# Varying a nanobody against an Actinomycetes carrier domain-containing protein

The target is a carrier domain-containing protein from Actinomycetes: MTHPDPAPRPELVALVRQAWAEVLDTDEDAVPLETGFFEAGGNSMLLVLLGDVLGDTAGTPLDPVELFQHSTVRAQAGLLAEVEQGAQPHA

The starting binder is a nanobody, numbered sequentially along its chain: QVQLVESGGGPVEAGGSLRLSCAASGRTRRLLAMAWFRQAPGKEREFLSVLRWLINTTSIADSVKGRFTMSRDPAKITVYLQMNGLKPEDTAVYYCAAMRKLTPGDGEDVDDYDDWGQGTQVTVSS

Modelled complex:
Amino acid sequence: MTHPDPAPRPELVALVRQAWAEVLDTDEDAVPLETGFFEAGGNSMLLVLLGDVLGDTAGTPLDPVELFQHSTVRAQAGLLAEVEQGAQPHA
Amino acid sequence: QVQLVESGGGPVEAGGSLRLSCAASGRTRRLLAMAWFRQAPGKEREFLSVLRWLINTTSIADSVKGRFTMSRDPAKITVYLQMNGLKPEDTAVYYCAAMRKLTPGDGEDVDDYDDWGQGTQVTVSS
Repeated sequence: MTHPDPAPRPELVALVRQAWAEVLDTDEDAVPLETGFFEAGGNSMLLVLLGDVLGDTAGTPLDPVELFQHSTVRAQAGLLAEVEQGAQPHA
Repeated sequence: QVQLVESGGGPVEAGGSLRLSCAASGRTRRLLAMAWFRQAPGKEREFLSVLRWLINTTSIADSVKGRFTMSRDPAKITVYLQMNGLKPEDTAVYYCAAMRKLTPGDGEDVDDYDDWGQGTQVTVSS
């Protein structure tokens, strides 16, 4: 059993959720927190766009491979928490 | 970038009230926070209040807690500072600021903010 990472702070979850809503062209309220991006209607072109949107806010580019591997809103908020602390996401 | 226009300043007698407004326009997508600061003559900019846009949560400086409150109108992308019980010591230029880039801080540092308004003068007479 792996230990769960600490829950990302609510602002980071809200930020990622808003980015998904923009990219998927839907209401924020309709964006699931625990569903994968592709299961929620995303595709590889939209994933690249998501990386641009999140990278702009984070002040550093995000690799689409990282976003693919951390595929839920909550997991991607964890990625941003790592970037915020000066960690580099792994490819 | 984000253009910020403050309004609502002016002269007011001690004990009076003012409501400041700050309307944001331009590239307001992914707005993270808006804040109020003030600067009295000869002093550094002082943090007053921040509203975290995505979670609609406000924080206010201890020095003005109980007298100042911050709110927003999300449809107009506008924040307000309601100032009650004004004192001559509140005389300053009041600035609106916007944050679009993540910062690990609590939003109280001038360096946390990317865009600033021109300011609106508040003058409180005895």

All structures and binding outcomes here are computed predictions rather than measurements.

## 1. How does L54->Q affect predicted binding?

Predicted binding suffers badly. The binder's L54, in CDR2, rests against A14 and L15 on a target helix. With polar glutamine in its place, the model cannot position the nanobody reliably, so there are no new contacts to explain the drop. The starting design stays as the running best.

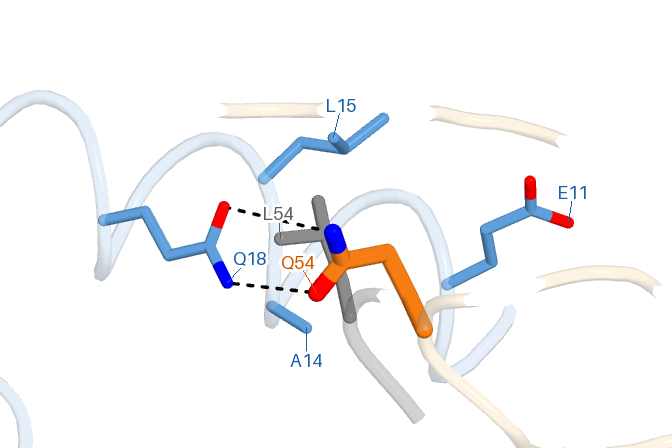
L54->Q beside target E11, A14, L15 and Q18, with the old side chain gray, the new one orange and target residues blue. Dashes in these pictures mark polar contacts in a single prediction; the description keeps to bonds found in a majority of the models.

## 2. Is the L102->Y variant predicted to bind less well than the running best?

Yes, far less well. In CDR3, L102 nestles among the target's L12, L15 and A58, while its backbone hydrogen-bonds to that of target T57. The tyrosine variant has no dependable placement, perhaps because a large ring with a polar tip fits this nonpolar spot poorly.

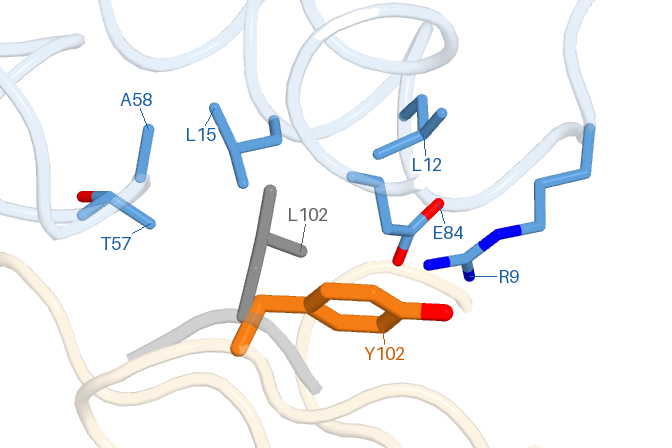
L102->Y laid onto the earlier design's pose, near target L12, L15, T57 and A58.

## 3. What's the verdict on R29->K + M99->Q?

Predicted binding improves, and both replacements are carried forward. In CDR1, lysine keeps arginine's salt bridge to target E22, though it no longer lies snugly against that residue. Position 99, in CDR3, has no lasting hold on the target before or after, and binder R52 loses its close packing with target E11. These contacts don't explain the gain, and neither replacement can be credited alone.

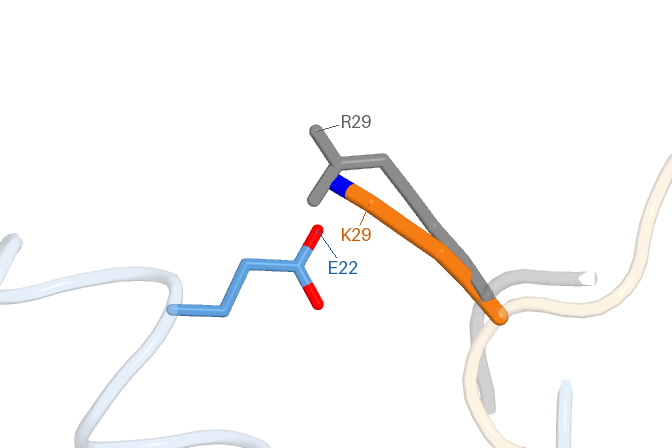
R29->K beside target E22.

## 4. True or false: the L32->V variant and the running best bind about equally?

False; the variant is predicted to bind far worse. L32, in CDR1, leans on the target's L15 and T57, whereas the shorter valine only grazes target E11 and T57. Binder K101 also loses its hydrogen bond to the backbone of target D56. This design seems to depend on leucine's reach, so valine is not kept.

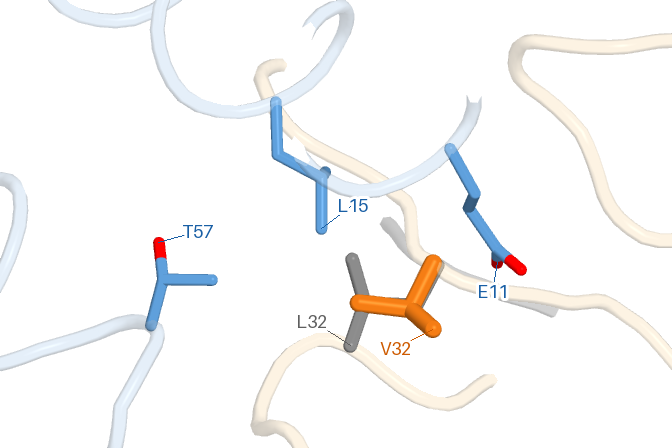
L32->V near target E11, L15 and T57.

## 5. Does R30->W weaken predicted binding?

Yes, it does. R30, in CDR1, forms salt bridges with the target's E22 and D56 and touches its V53. Tryptophan spreads across target L15, Q18, A19, E22 and V53 but has no charge, and the bridge from binder R100 to target D56 goes too. Broader coverage apparently cannot repay the lost charge pairing.

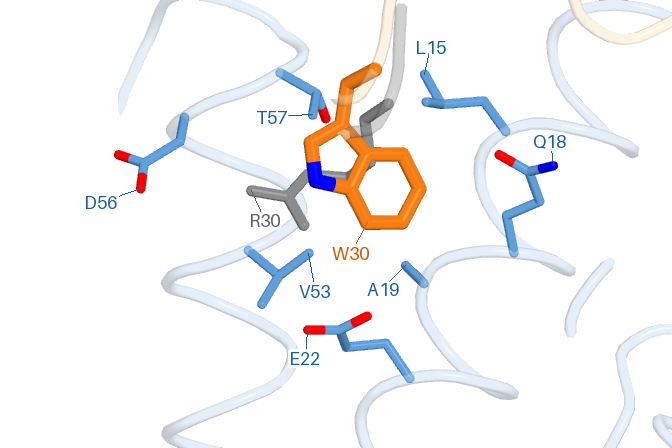
R30->W among target L15, Q18, A19, E22, V53 and D56.

## 6. What does L54->Q do to predicted binding in the current running best?

Binding is predicted to improve, and the variant becomes the running best. Glutamine retains leucine's contacts with target A14 and L15, extends to E11 and hydrogen-bonds to Q18. Its amide plausibly suits this partly polar helix face.

The rest of the binder adjusts. R30 gains target L15 but loses its bridge to D56, L102 takes up packing with target T57 as L32 leaves it, and K101 gives up its hydrogen bond to target D56.

The same replacement fared badly in variant 1, before R29->K + M99->Q. Its effect evidently depends on the surrounding sequence, though the contacts don't show why.

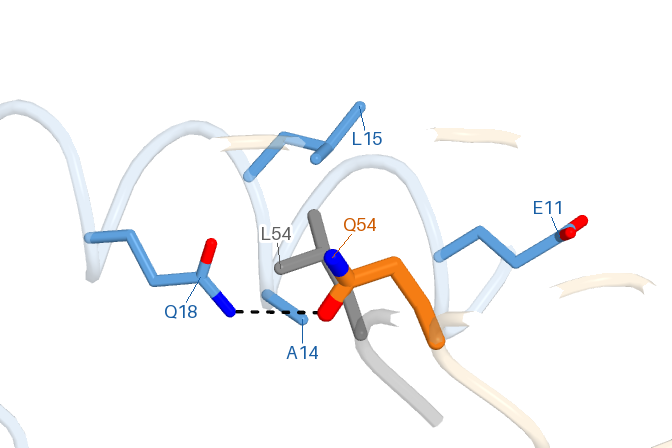
L54->Q beside target E11, A14, L15 and Q18.

## 7. Is the P104->L variant expected to bind less well than the running best?

Yes, predicted binding is weaker. P104, in CDR3, only brushes E84 and Q88 near the target's C-terminus, and leucine settles against target Q85. That added contact doesn't explain a decline. Proline restricts the backbone, so its value may lie in shaping the loop.

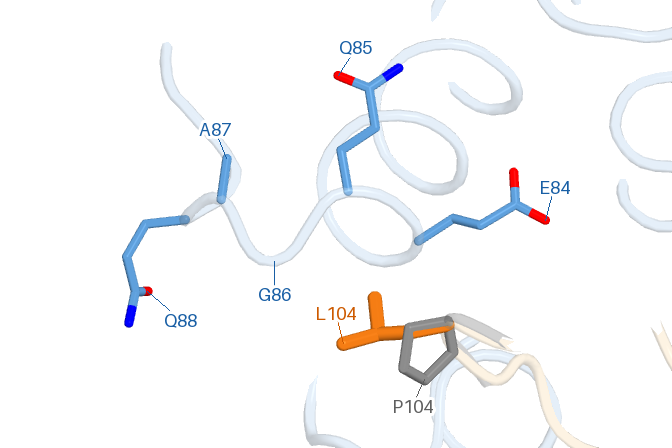
P104->L near target E84, Q85 and Q88.

## 8. What's the verdict on R30->M?

It is unfavorable, with weaker predicted binding. Methionine keeps arginine's contacts with target L15 and A19, adds Q18 and V53, and makes a backbone hydrogen bond with Q18. However, it cannot form the salt bridge to target E22. Binder R52 also loses its bridge to target E11, and L102 slips off target E84. As with tryptophan, nonpolar contact seems a poor substitute for charge.

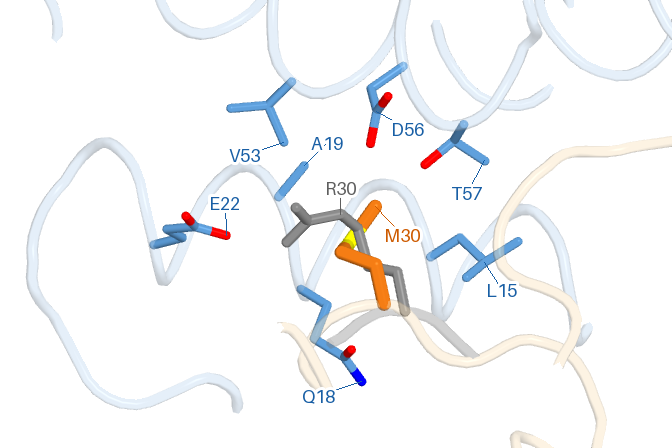
R30->M among target L15, Q18, A19, E22 and V53.

## 9. True or false: the L32->V variant and the current running best bind about equally?

False; the variant is predicted to bind better, and it becomes the running best. Valine only skims target L15, where leucine sat firmly, and binder L102 loses contact with target E84. Neither change accounts for a gain.

Since variant 4, however, L54->Q has been adopted, and both L32's contact with target T57 and K101's hydrogen bond have already gone. Shortening the side chain may now have less to disrupt.

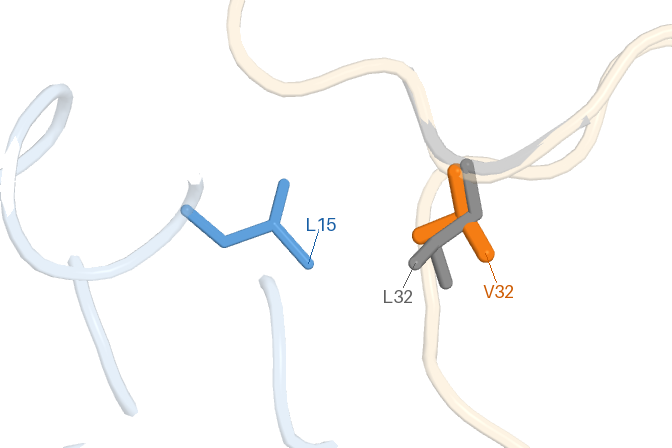
L32->V beside target L15.

## 10. Does K101->R weaken predicted binding?

No, predicted binding looks essentially unaffected. By now K101, in CDR3, makes only glancing contact with the target's D56, T57 and G59. Arginine keeps the positive charge and lies against G59, in a target loop, to no evident benefit. Lysine stays.

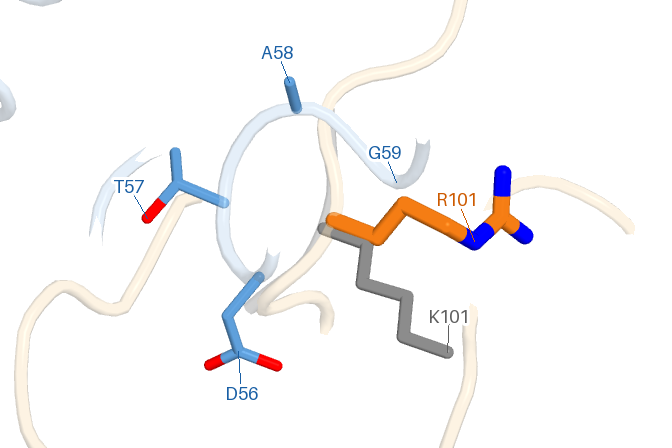
K101->R near target D56, T57 and G59.

## 11. How does Q54->Y affect predicted binding?

Predicted binding falls sharply. Tyrosine touches target L15 and Q18 but gives up glutamine's hydrogen bond to Q18 and its contacts with E11 and A14. Binder V32 moves onto target L15 while R30 leaves it. A rigid ring probably cannot follow the helix as the slimmer glutamine does.

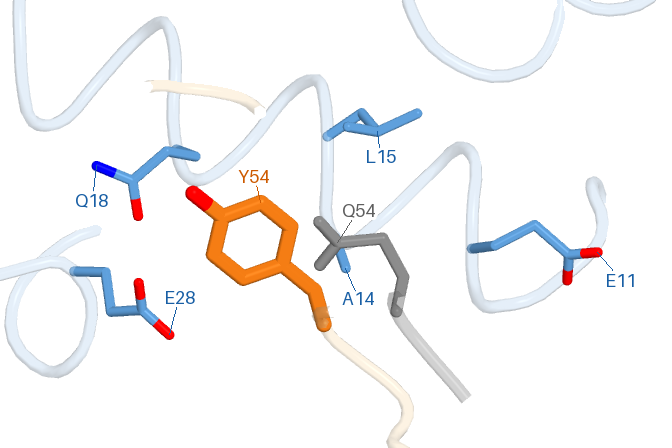
Q54->Y beside target E11, A14, L15 and Q18.

## 12. Is the R52->Q variant predicted to bind less well than the running best?

Yes, less well. R52, in CDR2, forms a salt bridge with target E11 while sitting near the like charge of target R9. Neutral glutamine removes both interactions and finds no lasting partner. The attraction appears to be worth more than the repulsion costs.

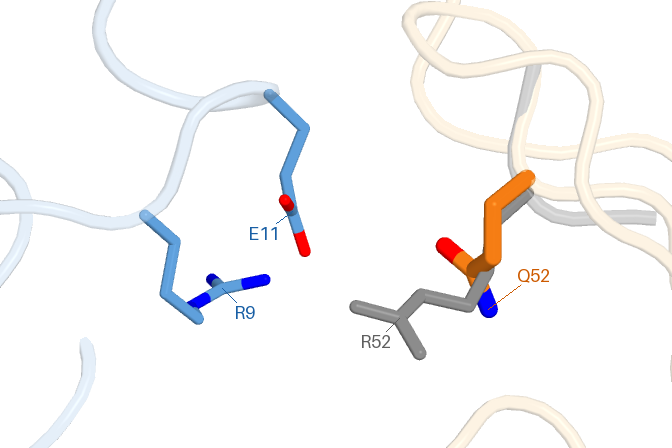
R52->Q near target R9 and E11.

## 13. What's the verdict on L31->R + R52->L?

Predicted binding is much weaker. L31, in CDR1, lightly touches target L15, and R52 pairs with target E11. The variant puts a charge at the first position and removes one from the second, leaving the model unsure where the binder sits. Either replacement, or both, could be responsible.

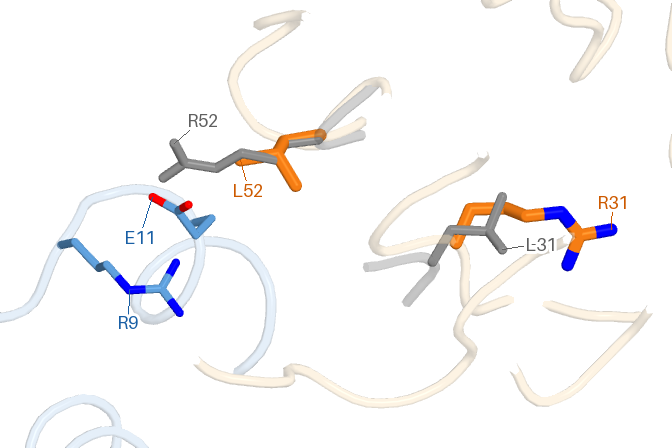
L31->R + R52->L laid onto the earlier design's pose, with target R9 and E11.

## 14. True or false: the R30->S + R52->Q variant and the running best bind about equally?

False; predicted binding is far worse, and no trustworthy arrangement of the complex emerges. The replacements remove the charges that pair with target E22 and E11, and serine is probably too short to cover target L15, Q18, A19 and V53 as R30 does. R52->Q alone cost less, which suggests that R30->S adds to the damage.

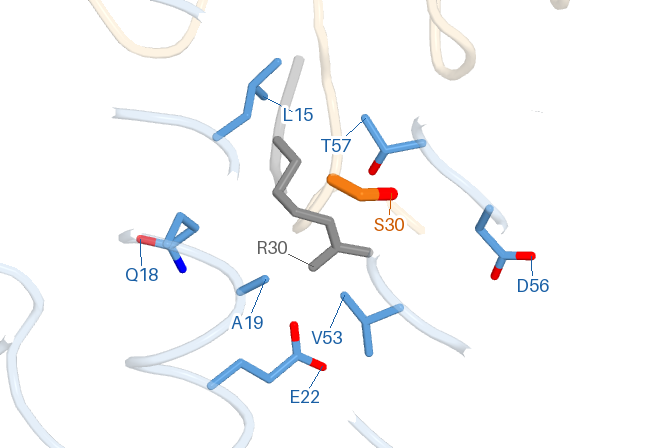
R30->S near target L15, Q18, A19, E22 and V53.

## 15. Does Q54->L + R100->V weaken predicted binding?

Yes, severely. Leucine keeps target E11 and L15 but loses A14 and the hydrogen bond to Q18. In CDR3, valine trades R100's salt bridge with target D56 for a faint touch on T57.

Binder R27, in CDR1, also loses its bridge to target D56, and R30 comes away from target L15 and A19, although L102 gains target E11 and L15. The lost polar links are a plausible cause, but the blame cannot be divided between the replacements.

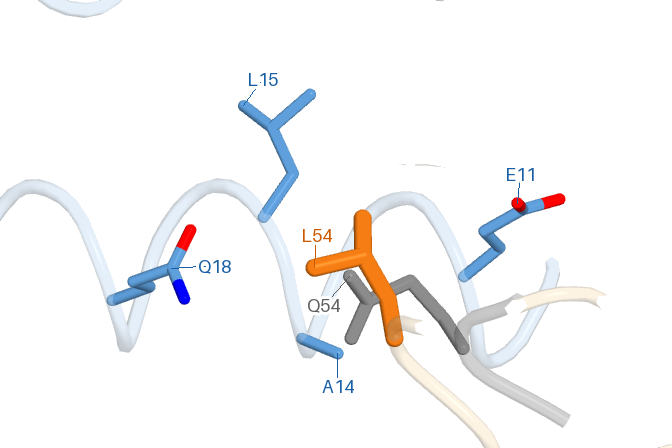
Q54->L beside target E11, A14, L15 and Q18.

## 16. How does L31->A affect predicted binding?

Predicted binding suffers greatly. Leucine only grazes target L15, and alanine makes no sustained contact. The larger losses lie nearby, as binder R27 parts from target D56 and R30 from target L15 and A19. L31 may therefore brace CDR1 so that its neighbors can reach the target.

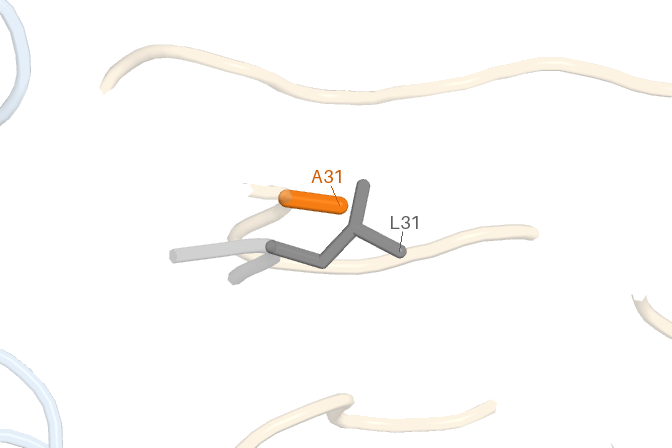
L31->A, with no target residue close enough to be drawn.

## 17. Is the R30->N variant expected to bind less well than the running best?

Yes, much less well. Short, neutral asparagine keeps target Q18 and A19 but loses L15, V53 and the salt bridge to E22. Binder V32 gains target L15, yet Q54 loses target E11 and its hydrogen bond to Q18, and R100 loses its bridge to target D56. Arginine's length and charge both seem to matter.

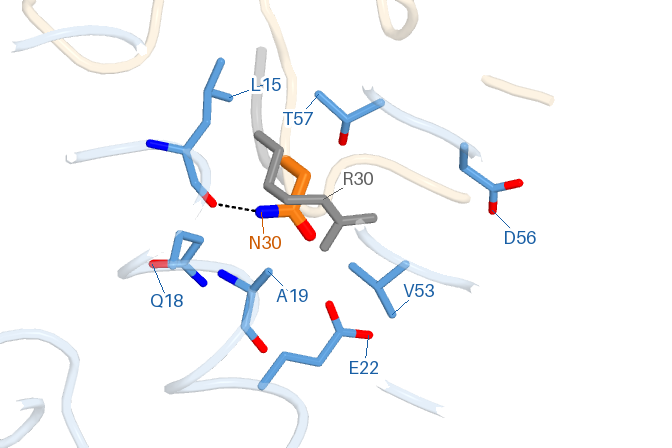
R30->N near target L15, Q18, A19, E22 and V53.

## 18. What's the verdict on R52->F + Q54->I?

Predicted binding drops steeply, and the model settles on no reliable complex. These nonpolar CDR2 side chains can supply neither R52's salt bridge to target E11 nor Q54's hydrogen bond to target Q18. That is a likely reason, though their separate effects are unknown.

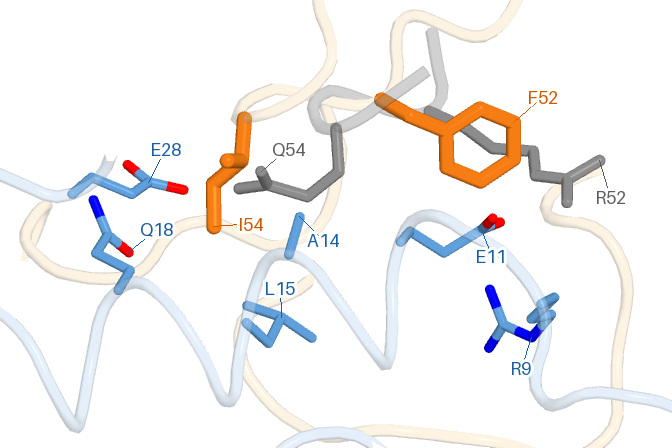
R52->F + Q54->I near target R9, E11, A14, L15 and Q18.

## The overall best design

Variant 9 comes out on top, carrying R29->K + L32->V + L54->Q + M99->Q. It is predicted to bind far better than the starting design, with a confidently modelled interface.

Its sequence is: QVQLVESGGGPVEAGGSLRLSCAASGRTKRLVAMAWFRQAPGKEREFLSVLRWQINTTSIADSVKGRFTMSRDPAKITVYLQMNGLKPEDTAVYYCAAQRKLTPGDGEDVDDYDDWGQGTQVTVSS

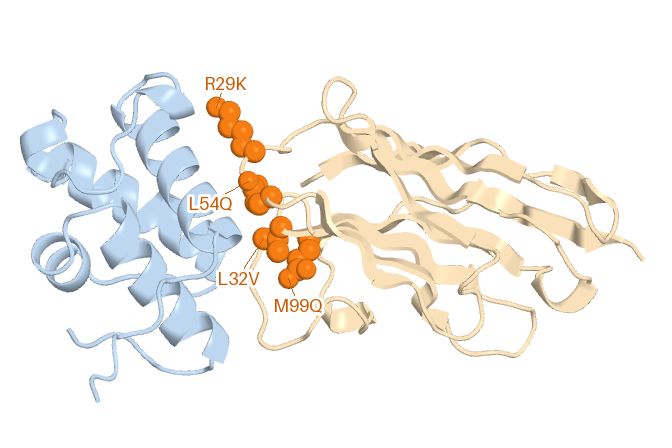
The whole final complex, with the target pale blue, the binder pale orange and the side chains that differ from the start as orange spheres.

## What this target wants from a binder

The predictions favor positive charges facing the target's acidic residues: binder R30 at E22, R52 at E11, and R27 and R100 at D56. Position 30 has the strongest evidence, since every alternative tried did worse than arginine, whose long chain also covers target L15, Q18, A19 and V53.

In the final setting, they favor glutamine at binder position 54, lying along target E11, A14 and L15 and hydrogen-bonding to Q18. Nonpolar contact comes from binder I55, never varied, against target P10 and E11, and from L102 against target L12, T57 and L80, backed by a backbone hydrogen bond with T57. Binder L31 and P104 seem worth keeping for loop shape, while position 101 accepts lysine or arginine.

The predictions argue against aromatic rings at binder positions 30, 54 and 102, shrinking L31, and trading salt bridges for nonpolar coverage. They favor Q54 and V32 only in context, as each hurt an earlier design before helping a later one.